The target is methylmalonyl-CoA epimerase.

Target sequence: MTIDHVAIVVKDLDATLRFYTETLGFTELYREVIYDQGVEAVGLKAGDSSVELLLPLNETSPVARYRGDAATKLHHTAYRVADIEAALRALKEKGVALIDERPRRGAHGNLIAFLHPKSTGGVLIELCQPSRTRSPE

Starting nanobody, numbered sequentially rather than by an antibody scheme: QVQLQESGGGLVQSGGSLRLSCAASRNIFSFDEIGWYRQAPGNQRELVASIIAAILKYYVDSVKGRFTISRDIAENTVYLQMNSLNPEDTAVYYCKGEIREGGTLYEYWGKGTQVTVSS

Here is the predicted structure of the unmutated complex.
Amino acid sequence: MTIDHVAIVVKDLDATLRFYTETLGFTELYREVIYDQGVEAVGLKAGDSSVELLLPLNETSPVARYRGDAATKLHHTAYRVADIEAALRALKEKGVALIDERPRRGAHGNLIAFLHPKSTGGVLIELCQPSRTRSPE
Amino acid sequence: QVQLQESGGGLVQSGGSLRLSCAASRNIFSFDEIGWYRQAPGNQRELVASIIAAILKYYVDSVKGRFTISRDIAENTVYLQMNSLNPEDTAVYYCKGEIREGGTLYEYWGKGTQVTVSS
Repeated sequence: MTIDHVAIVVKDLDATLRFYTETLGFTELYREVIYDQGVEAVGLKAGDSSVELLLPLNETSPVARYRGDAATKLHHTAYRVADIEAALRALKEKGVALIDERPRRGAHGNLIAFLHPKSTGGVLIELCQPSRTRSPE
Repeated sequence: QVQLQESGGGLVQSGGSLRLSCAASRNIFSFDEIGWYRQAPGNQRELVASIIAAILKYYVDSVKGRFTISRDIAENTVYLQMNSLNPEDTAVYYCKGEIREGGTLYEYWGKGTQVTVSS
């Protein structure tokens, strides 16, 4: 299990993107509008992982209100798993509270599921099974 | 300084409905988690339903399909709609909010509201 991404809600996508790409040296991997979450997601390559910037599509969305007036706010961390259904079964057997007992579709055809923060010390954790295409080394 | 105040509890017959309200002193979307716990006599408090990171909803299995958590922006209030109540739902219901700031997890609790379901 490795880190897949860190998701950060942003207010000014252009300014934040410049900081990550020009100052920190990250490269853009993808952009995708995720309508059911009300965000535009921009993924930035960080080795085998990514930083995922989430721009709310409008100021009234729940995600925008969650960020509030801050320039950025951490939303969740995500961990890559090979078999998300097996991982969820194992976690449930260990007594971990699951927001999603079954996987749902995420970005890029990935399967995802969230763990409940009461089991993680208050951190919103996503499990992510990549779509059938594996990243090169 | 966060304040949470519950209302809407009471006595109801089995099969009935109640709606609980939790009024918050700060933006209810800013909570990392906000929702409802309950405590029956002699038991520990248990999570009933919550909203996580403003967009994810969670329900304990015993209330799925019967309870619905929702929010009202204008009133800055979280609701718990409780349908098909049975005596096992009798408990004090608490509103709880969690906020993570500077690496510290802060918990805020309301005073509770009694729900009593008669057979």

All structures and binding effects described here are computed predictions, not measurements.

## Design 1: L56Y

Q: Does L56Y improve the binder's predicted affinity for the target?

A: No, predicted affinity drops sharply, and the starting design stays. The binder's Leu56, in CDR2, rests against the target's Ile99, Phe114 and Leu124. With tyrosine there, no reliable binding pose emerges. A larger ring with a polar tip probably fits this hydrophobic patch poorly.

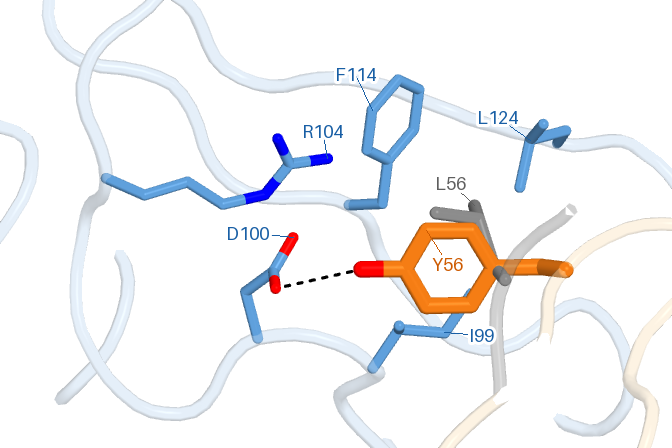
L56Y, with the old side chain in gray, the new one in orange, and target residues including Ile99, Phe114 and Leu124 in blue. Only one of the repeated predictions is pictured each time, with dashes for its possible hydrogen bonds; the text counts only contacts that most of the models share.

## Design 2: D32W

Q: Is the D32W variant predicted to bind less or more avidly than the best design so far?

A: Far less avidly, so it is set aside. Asp32 in CDR1 hydrogen-bonds to Tyr66 on a target helix, whereas the variant cannot be placed with confidence. Tryptophan lacks the carboxylate's acceptor oxygens and may also be too bulky.

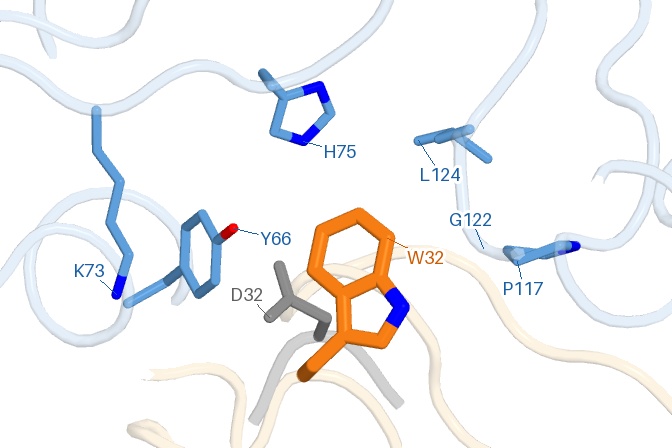
D32W beside the target's Tyr66, Lys73 and His75.

## Design 3: I52G

Q: Gain, loss or no change in predicted binding from I52G?

A: A large loss, and the mutation is dropped. Ile52 in CDR2 nestles against the target's Ile99, Pro117 and Leu124. The glycine variant has no dependable pose, plausibly because it removes that nonpolar contact and loosens the loop.

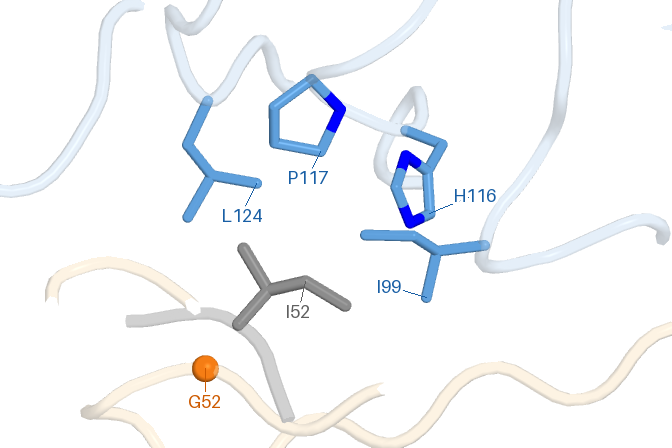
I52G, overlaid on the earlier design's pose, with the target's Ile99, Pro117 and Leu124.

## Design 4: I52V and A53Q

Q: Do I52V and A53Q together improve affinity?

A: No, predicted affinity falls steeply, and the starting design remains the best so far. Next to Ile52, the binder's Ala53 lies against the target's Tyr66 and His75. The pair yields no trustworthy pose. Glutamine may crowd a space suited to a methyl group, but this design alone cannot separate the mutations.

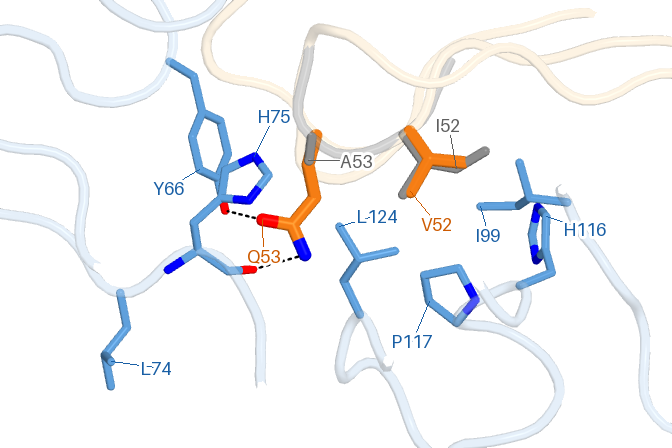
A53Q and I52V among the target's Tyr66, His75, Ile99 and Leu124.

## Design 5: S30N and I52V

Q: With S30N and I52V, should the binder hold the target less or more avidly than the best design so far?

A: More avidly, by prediction, and both mutations are carried forward. In CDR1, Ser30 only grazes the target's Arg65, Tyr66 and Lys73. Asn30 hydrogen-bonds to the backbone of Tyr66 and, through its own backbone, to Lys73. The binder's Val52 keeps isoleucine's partners and adds the target's His116, against which the binder's Glu33 now also packs.

Either mutation could supply the gain. Since valine is acceptable here, A53Q becomes the likelier cause of the loss in design 4.

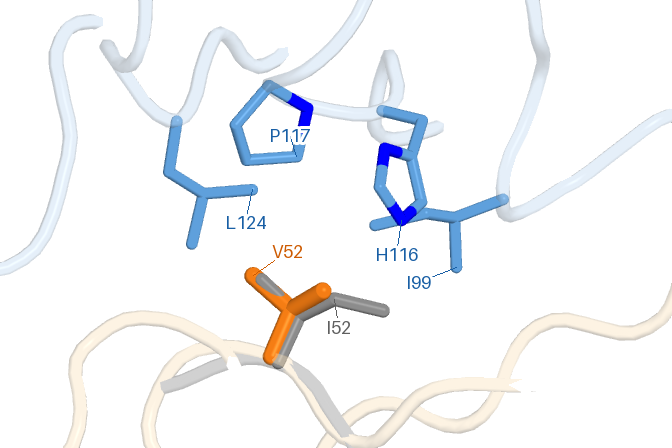
I52V with the target's Ile99, His116, Pro117 and Leu124.

## Design 6: N30F

Q: Gain, loss or no change from N30F?

A: A large predicted loss, so the binder keeps Asn30 and its hydrogen bonds to the target's Tyr66 and Lys73. The variant finds no convincing pose. Phenylalanine's side chain cannot hydrogen-bond to a backbone as an amide can, and its bulk may push CDR1 away.

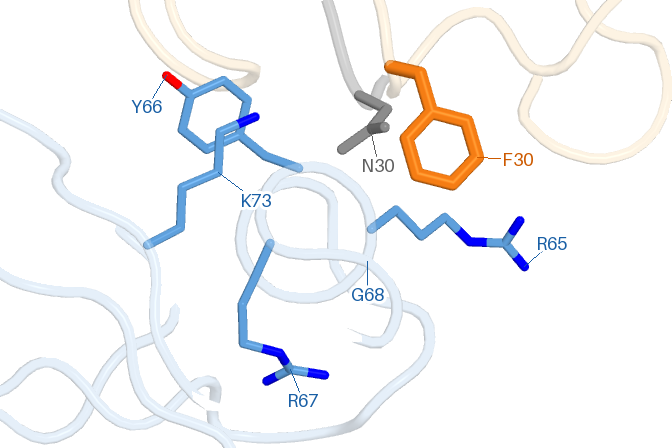
N30F near the target's Arg65, Tyr66 and Lys73.

## Design 7: Y58F and R100M

Q: Does combining Y58F with R100M raise affinity?

A: No, computed affinity drops greatly, and neither is kept. Tyr58 in CDR2 lies on the target's Ala97, Leu98, Ile99 and His116, while Arg100 in CDR3 hydrogen-bonds to the backbone of the target's Gly122. The variant's pose is uncertain. Phenylalanine preserves the ring whereas methionine gives up the hydrogen-bond donors, which makes R100M the more suspect, though neither is tested alone.

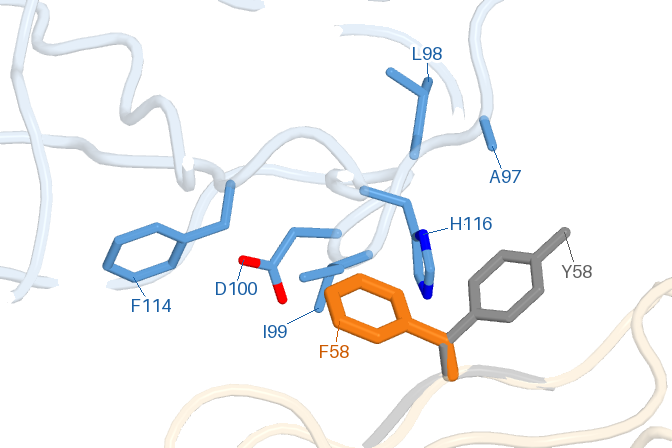
Y58F, overlaid on the earlier design's pose, with the target's Ala97, Leu98, Ile99 and His116.

## Design 8: Y106H

Q: Is the Y106H variant expected to bind less or more avidly than the best design so far?

A: About equally avidly, and Tyr106 stays. Neither tyrosine nor histidine makes a lasting target contact at this CDR3 position, which probably explains the indifference.

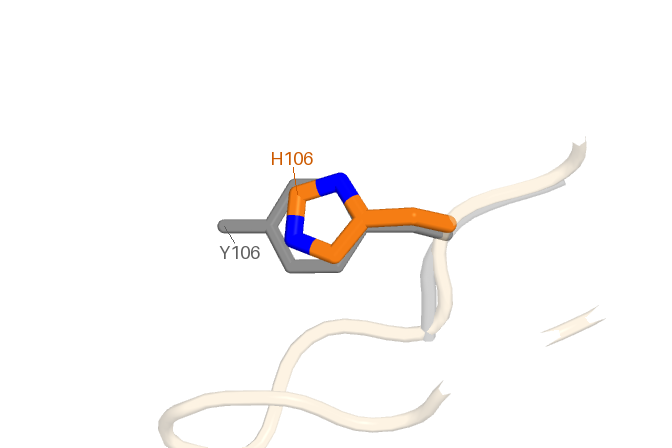
Y106H, with no target residue close enough to be drawn.

## Design 9: D32R and L105V

Q: Gain, loss or no change from D32R with L105V?

A: A large loss in modelled binding, and both are discarded. The binder's Asp32 bonds to the target's Tyr66, while Leu105 in CDR3 merely brushes the target's Gly121 and Gly122. No clear pose survives. Placing a long, positive side chain near the target's Lys73 is a plausible cause, although L105V may contribute.

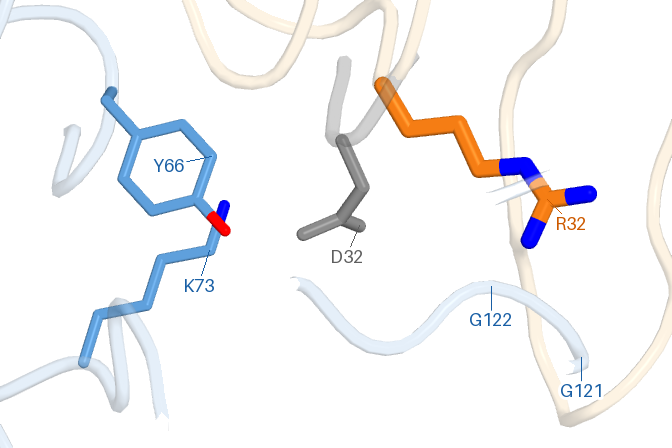
D32R with the target's Tyr66, Lys73, Gly121 and Gly122.

## Design 10: L56E

Q: Does L56E improve affinity for the target?

A: No, predicted affinity drops, so Leu56 stays. The binder's Glu56 still touches the target's Ile99 and Phe114 and forms a salt bridge with its Arg104. The backbone of the binder's Ala53 also gains a hydrogen bond to the target's His75. However, Glu56 loses the target's Leu124 and sits near its negatively charged Asp100. Repulsion and poorer hydrophobic packing appear to outweigh the new polar contacts.

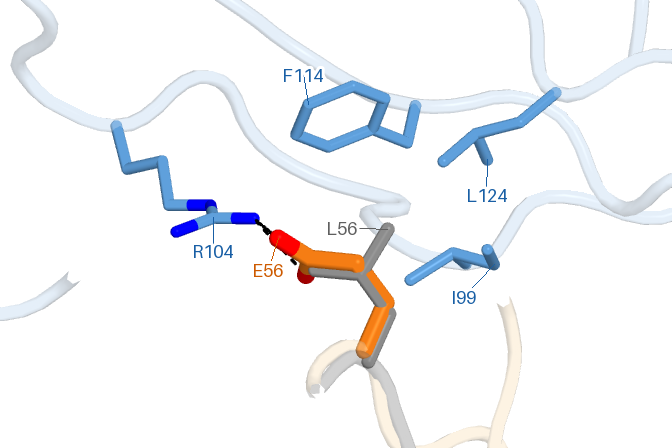
L56E among the target's Ile99, Arg104, Phe114 and Leu124.

## Design 11: R100I

Q: Does the R100I variant bind less or more avidly than the best design so far?

A: Far less avidly, by prediction, and Arg100 is retained. Isoleucine cannot replace arginine's hydrogen bond to the backbone of the target's Gly122, and the variant has no credible pose. This single mutation suggests that losing Arg100 could also account for design 7.

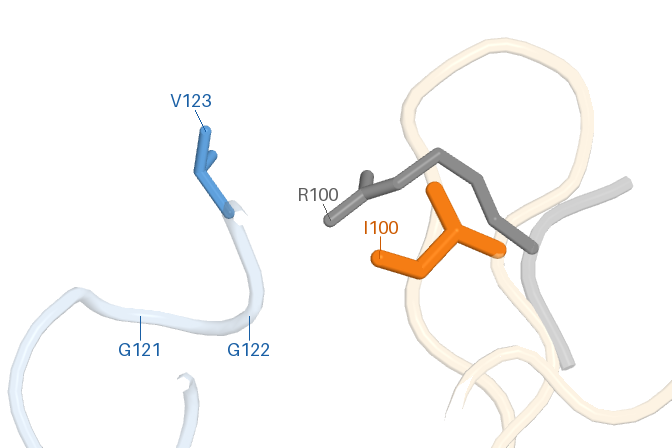
R100I, overlaid on the earlier design's pose, with the target's Gly121, Gly122 and Val123.

## Design 12: I55T

Q: Gain, loss or no change from I55T?

A: A predicted gain, and I55T joins S30N and I52V in the best design so far. Ile55 in CDR2 presses against Pro62 and Val63 on a target helix, whereas Thr55 only skims them. The contacts do not explain the improvement. A smaller, more polar side chain may simply be easier to accommodate here.

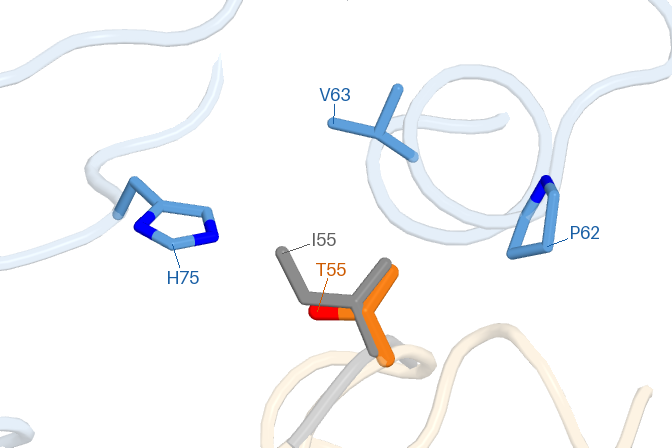
I55T beside the target's Pro62, Val63 and His75.

## Design 13: D32Q

Q: Is affinity improved by D32Q?

A: No, modelled affinity drops, and Asp32 stays. The binder's Gln32 hydrogen-bonds to the backbone of the target's Gly122 instead of to its Tyr66. The binder's Asn30 also switches backbone partners, from Tyr66 to the target's Arg65, and its Thr55 settles against the target's Val63. The new contacts seem not to repay the loss of the bonds to Tyr66.

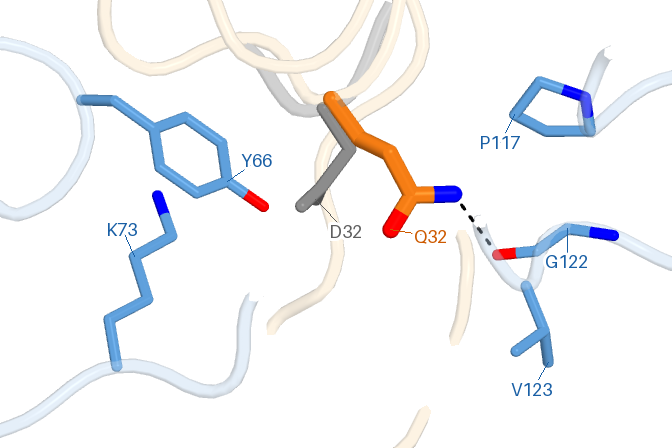
D32Q with the target's Tyr66, Lys73 and Gly122.

## Design 14: F29V and R100M

Q: Do F29V and R100M make the nanobody bind less or more avidly than the best design so far?

A: Much less avidly in the prediction, so neither goes forward. Phe29 in CDR1 leans on the target's Pro62 and Arg65, and valine offers less surface for that role. The variant cannot be positioned reliably, but it also lacks Arg100's bond to the target's Gly122, so the cost of F29V itself is unknown.

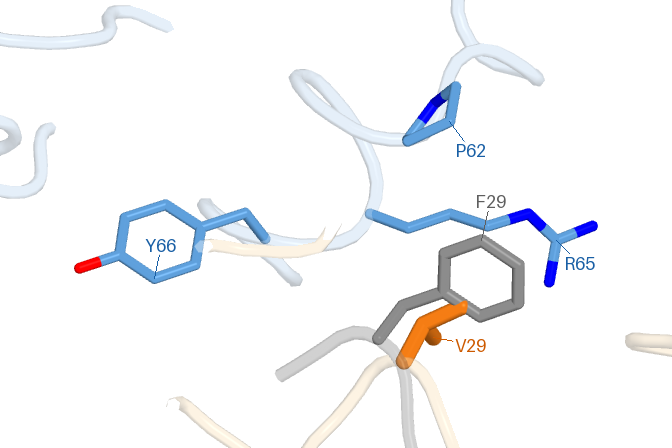
F29V near the target's Pro62, Arg65 and Tyr66.

## Design 15: T55I and L56P

Q: Gain, loss or no change from T55I with L56P?

A: A large predicted loss, and the binder keeps Thr55 and Leu56. The variant has no well-defined pose. T55I undoes an earlier gain beside the target's Pro62 and Val63, but designs with Ile55 can still dock, so proline is the likelier disruptor. It may distort CDR2 and fall short of the target's Ile99, Phe114 and Leu124.

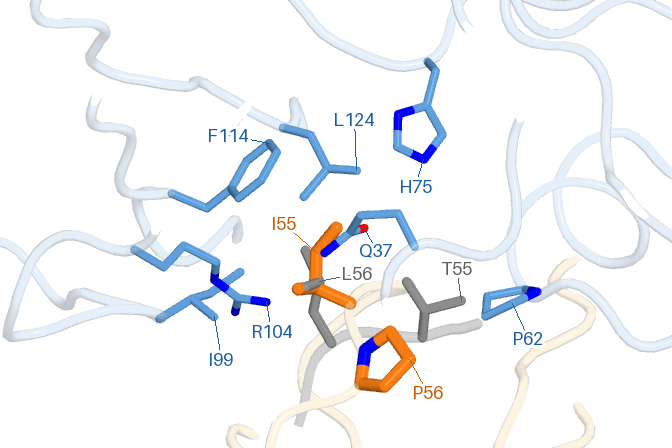
L56P and T55I with the target's Pro62, Ile99, Phe114 and Leu124.

## Design 16: F29L and L56H

Q: Do F29L and L56H improve affinity?

A: No, expected affinity falls sharply, and both are left behind. The binder's Phe29 covers the target's Pro62 and Arg65, and its Leu56 covers the patch around the target's Phe114. Replacing both leaves the pose unresolved. A poor fit for polar histidine would agree with the other replacements of Leu56, but F29L may share the blame.

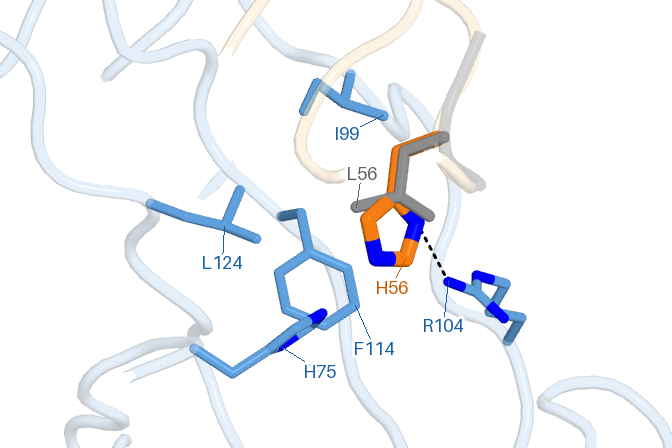
L56H among the target's Ile99, Phe114 and Leu124.

## Design 17: K57W and E98M

Q: Does the variant with K57W and E98M bind less or more avidly than the best design so far?

A: More avidly, as modelled, and both are carried forward. In CDR3, Glu98 hardly reaches the target's Gly122, while Met98 packs against its Pro117 and Gly122. In CDR2, Trp57 makes only glancing contact with the target's Ile99, as lysine does. The binder's Asp32 adds packing against the target's Tyr66, and its Glu33 loses a hydrogen bond to the target's His116. Methionine's nonpolar contact is a tempting explanation, but the gain belongs to the pair.

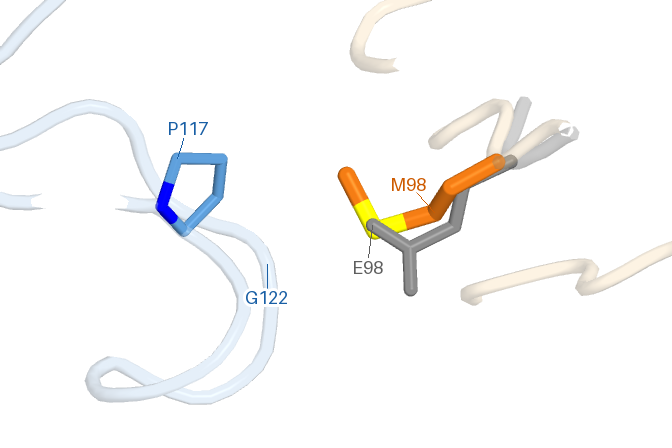
E98M beside the target's Pro117 and Gly122.

## Design 18: F29Y and Y58L

Q: Gain, loss or no change from F29Y with Y58L?

A: A large computed loss, and neither is adopted. The binder's Phe29 meets the target's Pro62 and Arg65, and its Tyr58 spans the target's Ala97, Leu98 and His116. The variant gives no secure pose. The added hydroxyl at position 29, the missing ring at position 58, or both could be responsible.

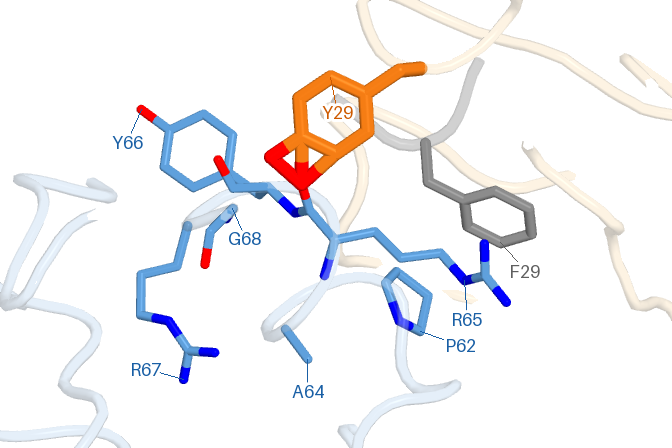
F29Y near the target's Pro62, Arg65 and Tyr66.

## The best design overall

Design 17, carrying S30N, I52V, I55T, K57W and E98M, is the best overall. It is predicted to bind far better than the starting nanobody, with a confidently modelled interface.

Final sequence: QVQLQESGGGLVQSGGSLRLSCAASRNIFNFDEIGWYRQAPGNQRELVASIVAATLWYYVDSVKGRFTISRDIAENTVYLQMNSLNPEDTAVYYCKGMIREGGTLYEYWGKGTQVTVSS

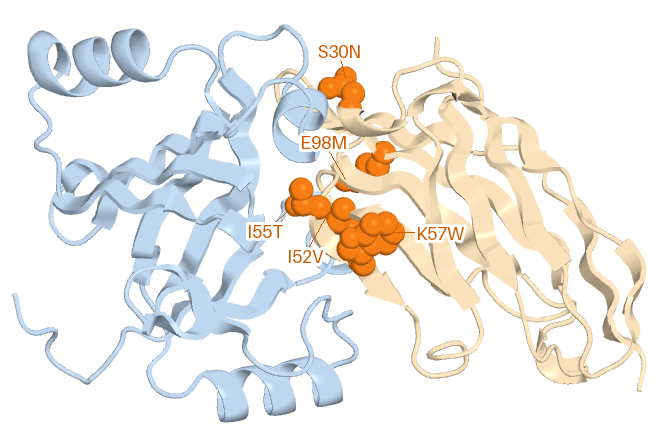
The whole final complex, with the target in pale blue, the binder in pale orange and the side chains that differ from the start as orange spheres.

## What this target wants

The predictions favor a binder whose CDR2 covers the target's Ile99, Phe114, Pro117 and Leu124 with medium-sized aliphatic side chains, Val52 and Leu56. Alongside them, small Ala53 and Thr55 face the target's helix around Pro62 and Tyr66, and aromatic Tyr58 lies against its Leu98 and His116.

Around this core, they favor well-placed hydrogen bonds: Asn30 and Asp32 to the target's Tyr66, and Arg100 to the backbone of its Gly121 and Gly122. Nonpolar Met98 is favored together with Trp57. Phe29, Ala53 and Tyr58 seem worth keeping, although they are changed only in paired mutations.

The predictions argue against glycine at binder position 52, phenylalanine at 30, larger side chains at 32, aromatic, charged or proline residues at 56, and hydrophobic replacements for Arg100.